# Minibinder variants against a bacterial cupin-domain protein

The target is a bacterial protein containing a cupin domain.

Target sequence: MTDVIVTSKDDARIWMEDQEVCREYYKTDKITFGMSELQPGAVGAIDPGHAEAHEVFFCVQGEVLCYVSQDNKYYHLKEGDAMLVPQGKDHKLFNIGDVKAILTWSCAPHQ

Starting binder sequence: GPEDMTVDEQHARLVELDEIAAGIKRELYKTPPGEDYQDLEHALAAVLDERAAVQKELRRIAAQ

This is the structural model for those sequences.
């Protein structure tokens, strides 16, 4: 890939993971990048971990609990927080706040 | 599960679950990090899981 690419929110691939709205902007051989939106009280689906990749979440707005079943723990992300999920760990998001939660997610290397 | 409730009971349960979640969130604000805090996180997540299941059943009924 040698070109600069700008992808609008309307052009990103969109799908639902239970109550989580997912948008994938890029999936290259080196990186995957996207965002998720959860309405207040919304619960996303469990997302299996990546065998070979780390995943980083950044909380743009609101707050979530992220459940990692391998740890049997909830990790609380507030606006401005980042969380690194190592390979082999799953995650499930819960919007515990009173506003729409917005997160970005990055996975590298690619899945 | 929620399919055993009437639609009216499902709506009433959602109101109840929202009240329970609000109470747990108030306790989280007062609780320092540690085991008690983690227990509240588990409890809140369980309430939201049930809420999601009730909402899913209401959507299934509405799509009939």
């Amino acid at each position: 890939m040698t070109d600069v690419i700008v992808t609008s929110k309307d052009d990103a691939r969109i799908w639902m993971e239970d109550q989580e709205v997912c948008r994938e902007y890029y999936k290259t051989d080196k990186i995957t990048f996207g965002m998720s939106e959860l309405q207040p009280g919304a619960v996303g689906a469990i997302d299996p971990g990546h065998a070979e990749a780390h995943e980083v979440f950044f909380c743009v707005q609101g707050e979530v609990l992220c459940y990692v079943s391998q740890d049997n723990k909830y990790y609380h992300l507030k606006e401005g927080d980042a969380m690194l999920v190592p390979q082999g760990k799953d995650h499930k998001l819960f919007n515990i706040g009173d506003v729409k939660a917005i997160l970005t997610w990055s996975c590298a290397p690619h899945q | 599960g929620p399919e055993d409730m009437t639609v009216d009971e499902q709506h009433a349960r959602l109101v109840e679950l929202d009240e329970i979640a609000a109470g747990i969130k108030r306790e989280l604000y007062k609780t320092p990090p540690g085991e008690d805090y983690q227990d509240l996180e588990h409890a809140l997540a369980a309430v939201l899981d049930e809420r999601a299941a009730v909402q899913k059943e209401l959507r299934r009924i509405a799509a009939q």

All structures and binding outcomes here are computed predictions, not measurements.

## E41->Y/H42->I/A45->M

How does the starting design, the first parent, respond to these edits in its second helix? It is predicted to bind worse. All three positions still touch target Y74, and M45 also reaches target L65, but binder Y37 loses its hydrogen bond to target H76. Added bulk may shift the helix.

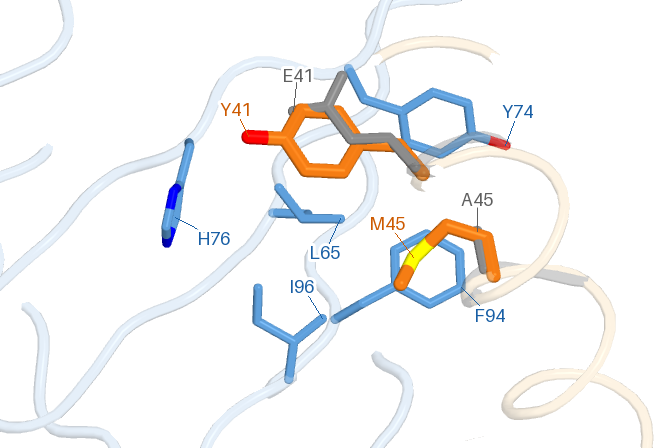
A45->M and E41->Y, with old side chains gray, new ones orange, and target L65, Y74, H76 and F94 blue. Only one of the repeated predictions is pictured each time, with dashes for its possible hydrogen bonds; a bond that most other predictions lack is treated as absent in the text.

## D49->N/R51->M

What if two charges on helix 2 are removed? Predicted binding is far worse. In the parent, D49 forms a salt bridge with target K92, and R51 hydrogen-bonds to the backbone of target G41. The replacements cannot reproduce those interactions, and the mutant has no reliable placement.

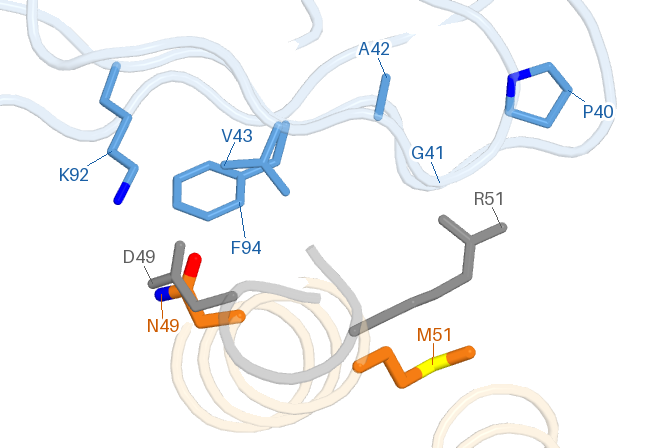
D49->N and R51->M near target G41, K92 and F94.

## A45->L/L48->Y

Do larger side chains suit the middle of helix 2? This mutant is modelled as a far worse binder, with no dependable bound structure. The parent's A45 and L48 both rest against target F94, so enlarging them may crowd a close fit.

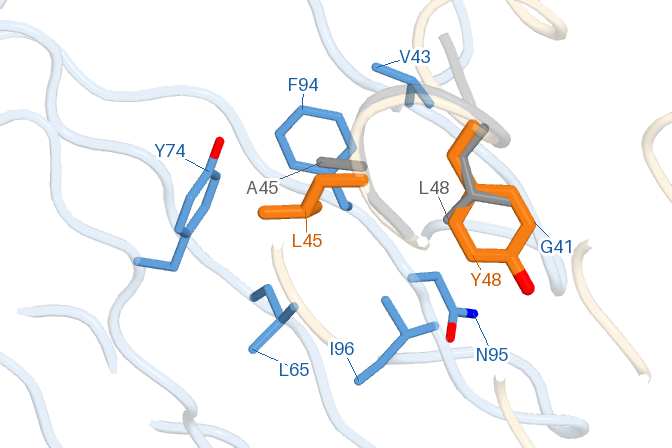
L48->Y and A45->L near target G41, Y74 and F94.

## H42->N/L44->M/R51->P

What follows from these three edits along helix 2? The mutant is expected to bind far worse, and its position is uncertain. The original residues meet target Y74, I96 and G41, respectively. Proline cannot donate arginine's hydrogen bond and tends to break helices, although its effect is not isolated.

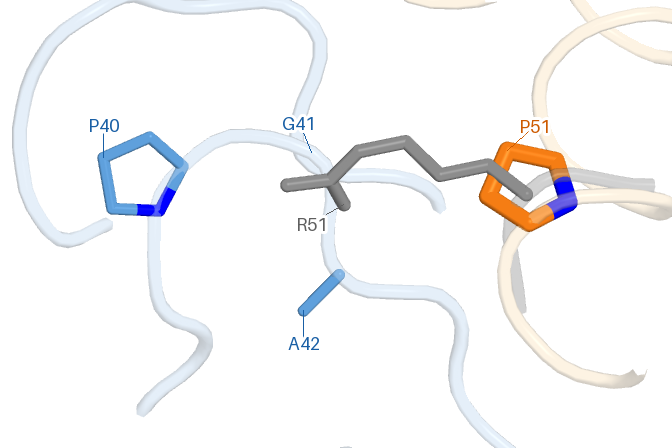
R51->P, overlaid on the parent's pose, near target P40, G41 and A42.

## K25->S/Q55->H

How does a polar swap on each helix fare? Computed binding is far worse, and no convincing complex forms. Binder K25, on helix 1, normally bonds to the target's I96 backbone and pairs with its D98, while Q55 hydrogen-bonds to target Q19. Serine is uncharged and probably too short to replace lysine.

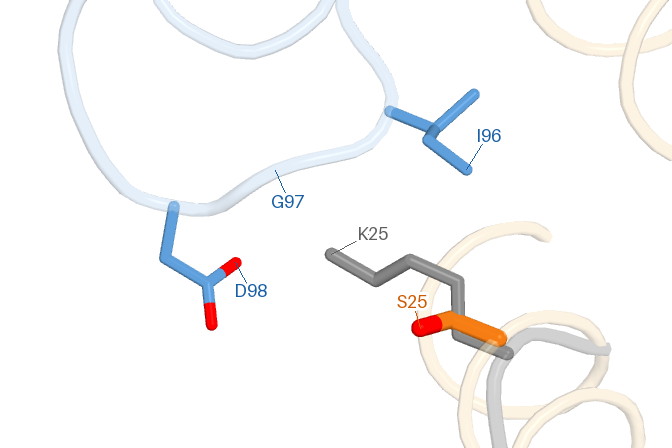
K25->S, overlaid on the parent's pose, near target I96, G97 and D98.

## K25->R/R51->A/A52->L

What if position 25 stays positive while 51 shrinks and 52 grows? The prediction is far worse binding, without a settled placement. Arginine could in principle still pair with target D98, but A51 cannot make the side-chain bond to target G41, and L52 may crowd target V43, where alanine fits.

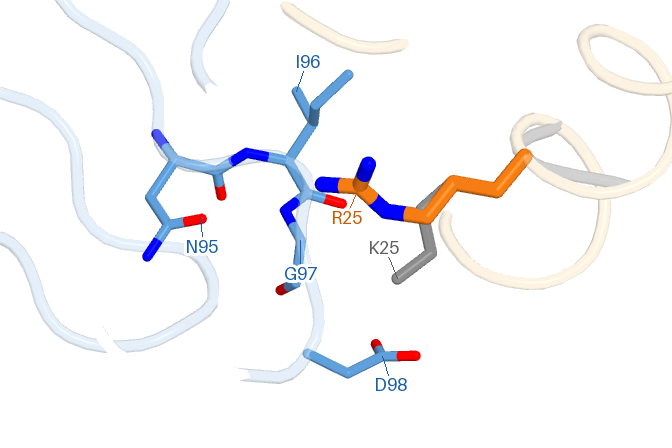
K25->R, overlaid on the parent's pose, near target I96 and D98.

## K25->W/E41->V

Can hydrophobic residues replace these two charged ones? The mutant is predicted to bind far worse and cannot be placed with confidence. Tryptophan offers no charge to target D98, and valine may lack the reach that lets binder E41 lie against target L65 and Y74.

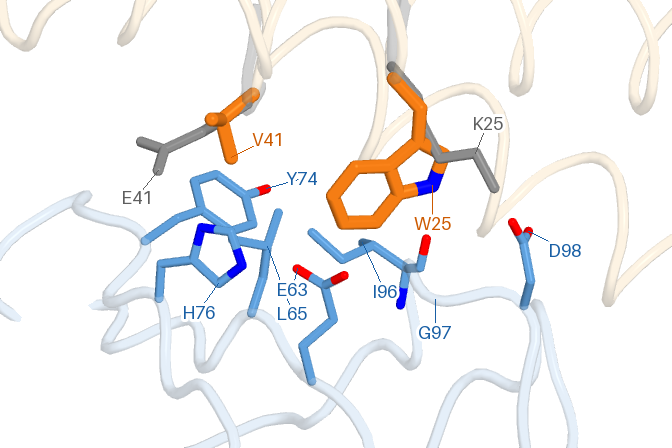
K25->W and E41->V, overlaid on the parent's pose, near target L65, Y74, I96 and D98.

## H42->W/D49->I

What about hydrophobic residues at 42 and 49? Modelled binding is far worse, and the binder sits differently. Position 42 still meets target Y74. I49 gives up aspartate's salt bridge to target K92 and touches target L65 and Y74 as well as F94. These new contacts appear to reflect displacement rather than a better fit.

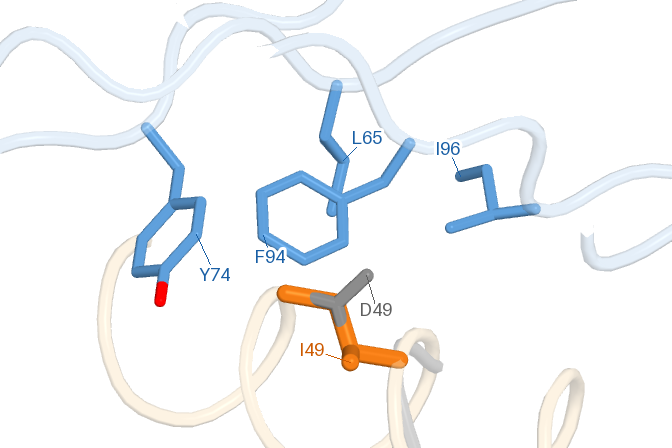
D49->I, with the parent overlaid on the new pose, near target L65, Y74 and F94.

## E41->K/R51->K/A52->G

How do two lysines and a glycine affect helix 2? They give far worse predicted binding and an uncertain complex. K41 reverses the charge beside target L65 and Y74, K51 may miss arginine's bond to target G41, and G52 removes the methyl group that touches target V43.

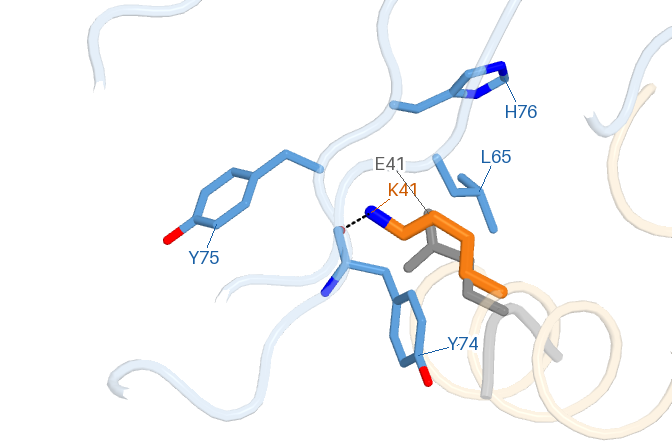
E41->K near target L65, Y74 and H76.

## D49->V/I61->R

What happens with valine at 49 and arginine near the binder's end? This mutant is predicted to bind better and becomes the parent. V49 loses the salt bridge to target K92 but stays against target F94, whose ring may suit a small nonpolar neighbour. Position 61 makes no lasting target contact before or after, so contacts cannot explain any contribution it makes.

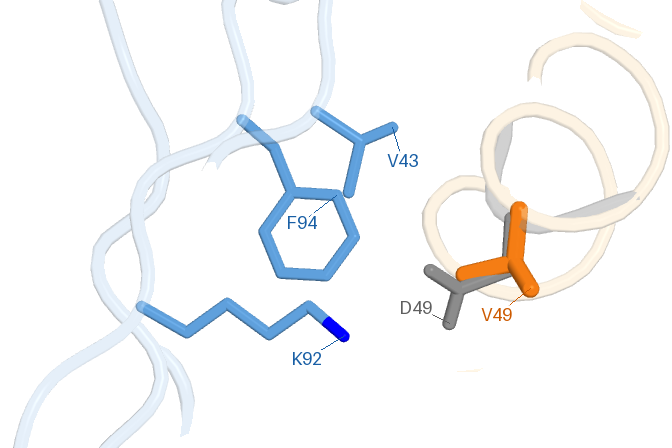
D49->V near target V43, K92 and F94.

## K25->I/E41->N/A52->G

How does the new parent take these three edits? Expected binding is far worse, with no clear bound arrangement. Isoleucine cannot make lysine's polar contacts with target I96 and D98. The shorter residues at 41 and 52 probably also cover less of target L65, Y74 and V43.

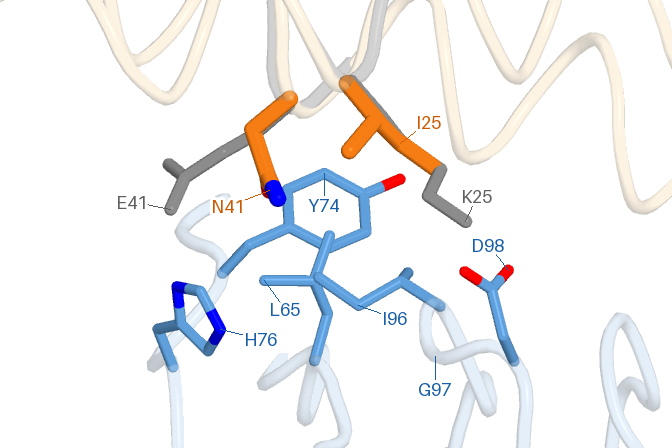
E41->N and K25->I, overlaid on the parent's pose, near target L65, Y74, I96 and D98.

## H42->F/L44->F/L48->M

Does the binding face accommodate two phenylalanines and a methionine? The mutant is computed to bind far worse and finds no reliable position. In the parent, H42 meets target Y74, L44 meets target I96, and L48 meets target G41 and F94. All the replacements are hydrophobic, suggesting that shape matters too.

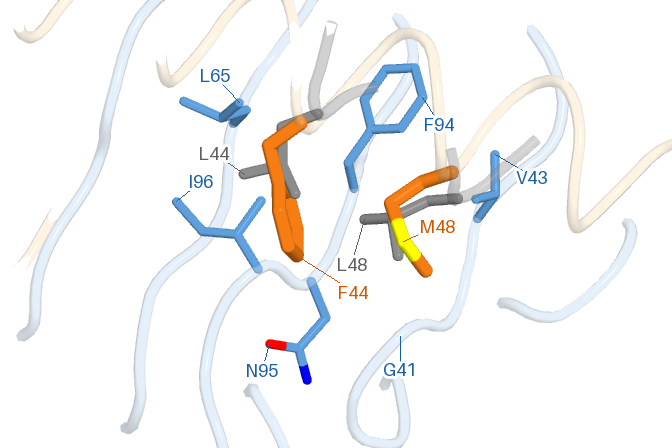
L48->M and L44->F near target G41, F94 and I96.

## Y29->R/L48->V

What do arginine on helix 1 and valine on helix 2 do together? Predicted binding becomes far worse, leaving the placement in doubt. The parent's Y29 hydrogen-bonds to target E63, and arginine may fit poorly despite its complementary charge. Valine, shorter than leucine and less suited to helices, may leave a gap at target G41 and F94.

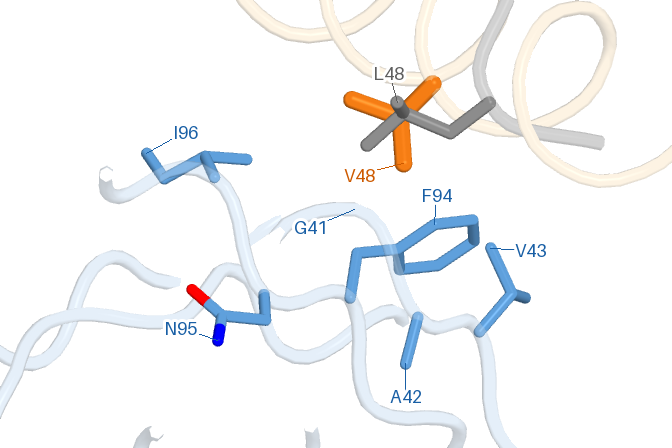
L48->V near target G41, F94 and I96.

## E41->Q/A45->L/R51->D

What if 41 turns neutral, 45 grows and 51 turns negative? The mutant is modelled to bind far worse, with no trustworthy complex. Glutamine resembles the glutamate beside target L65 and Y74, but leucine may crowd target Y74 and F94, and aspartate cannot donate a hydrogen bond to target G41.

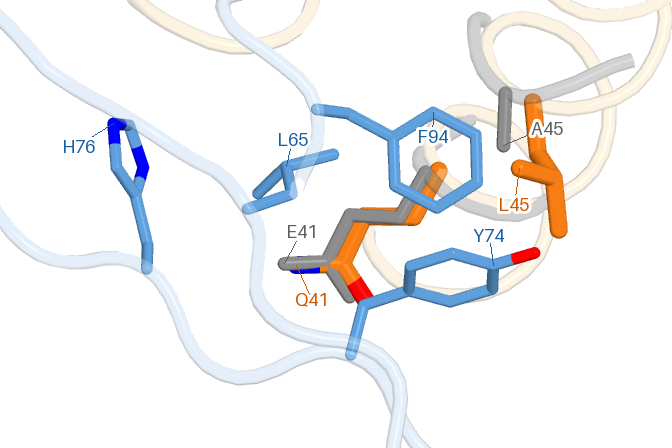
E41->Q and A45->L, overlaid on the parent's pose, near target L65, Y74 and F94.

## E41->M/V49->D/R59->A

How does methionine at 41 fare alongside a restored D49 and alanine at 59? Predicted binding is better, and this mutant becomes the parent. M41 keeps glutamate's contacts with target L65 and Y74, a largely nonpolar patch that plausibly prefers a flexible, uncharged chain.

Binder D49 regains the salt bridge to target K92, while A59 gives up only a marginal contact with target Q19. Binder Q38 now also rests against target K73 and hydrogen-bonds to the backbone of target Y74. No single edit can be credited.

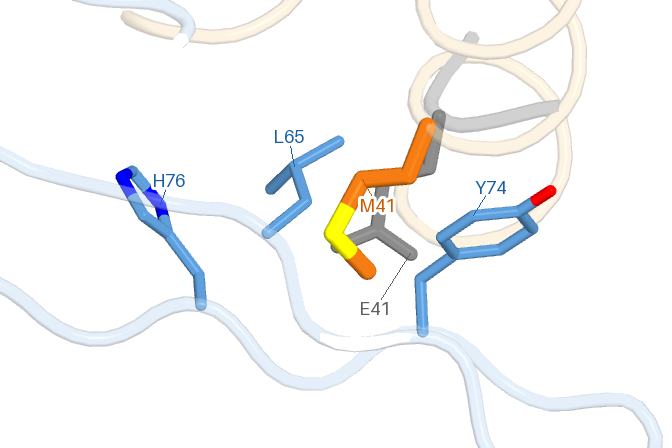
E41->M near target L65, Y74 and H76.

## Q38->Y/L44->F

What do aromatic rings at 38 and 44 bring? The mutant is expected to bind far worse. Y38 only grazes target Y74, losing glutamine's backbone bond there and its contact with target K73. F44 still meets target I96 and binder M41 gains contact with target H76, but binder R51 loses its bond to target G41. Extra packing apparently does not offset the lost bonds.

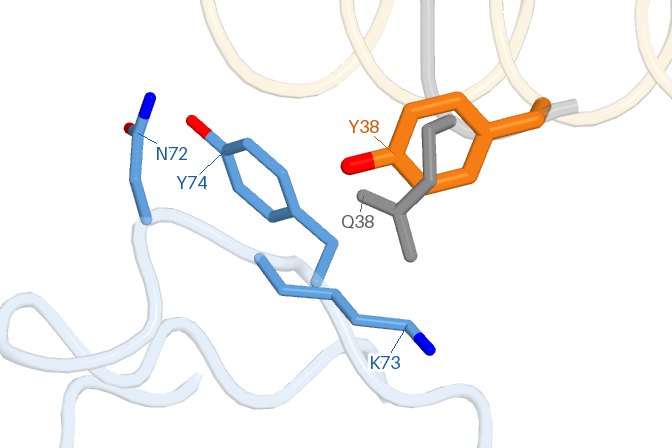
Q38->Y near target N72, K73 and Y74.

## E41->M/R59->A/I61->R

The best design overall carries these three net edits and is predicted to bind far better than the start.

Final sequence: GPEDMTVDEQHARLVELDEIAAGIKRELYKTPPGEDYQDLMHALAAVLDERAAVQKELARRAAQ

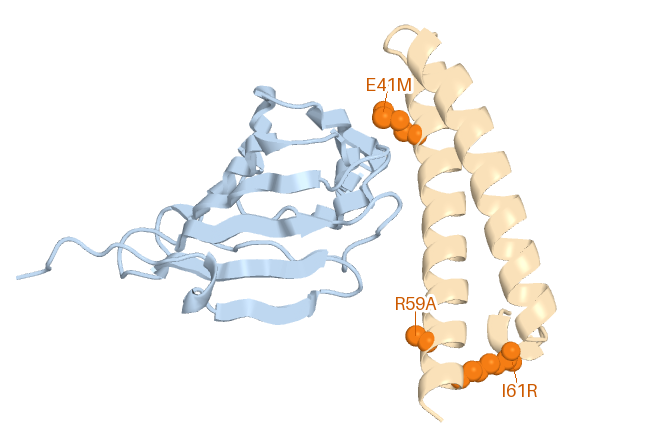
The final complex, with the target pale blue, the binder pale orange and side chains that differ from the start as orange spheres.

## What this target wants from a binder

The predictions favor a helix fitted closely against the target's strand residues L65, Y74 and F94 and loop residues G41, V43 and I96. On the binder, that means flexible, nonpolar M41, histidine at 42, leucines at 44 and 48, and small alanines at 45 and 52.

Polar contacts surround this core. Binder K25, Q38 and R51 use long side chains to hydrogen-bond to the target backbone at I96, Y74 and G41, and K25 also pairs with target D98. Binder Y29, Y37 and Q55 bond to target E63, H76 and Q19. Both aspartate and valine at 49 appear in improved mutants, so the salt bridge to target K92 seems optional.

The predictions disfavor mutants that replace K25, Q38, L48 or R51, add bulk at 42, 44 or 45, or put glycine or proline into helix 2. Because every mutant combines edits, these are patterns rather than proven effects of single residues.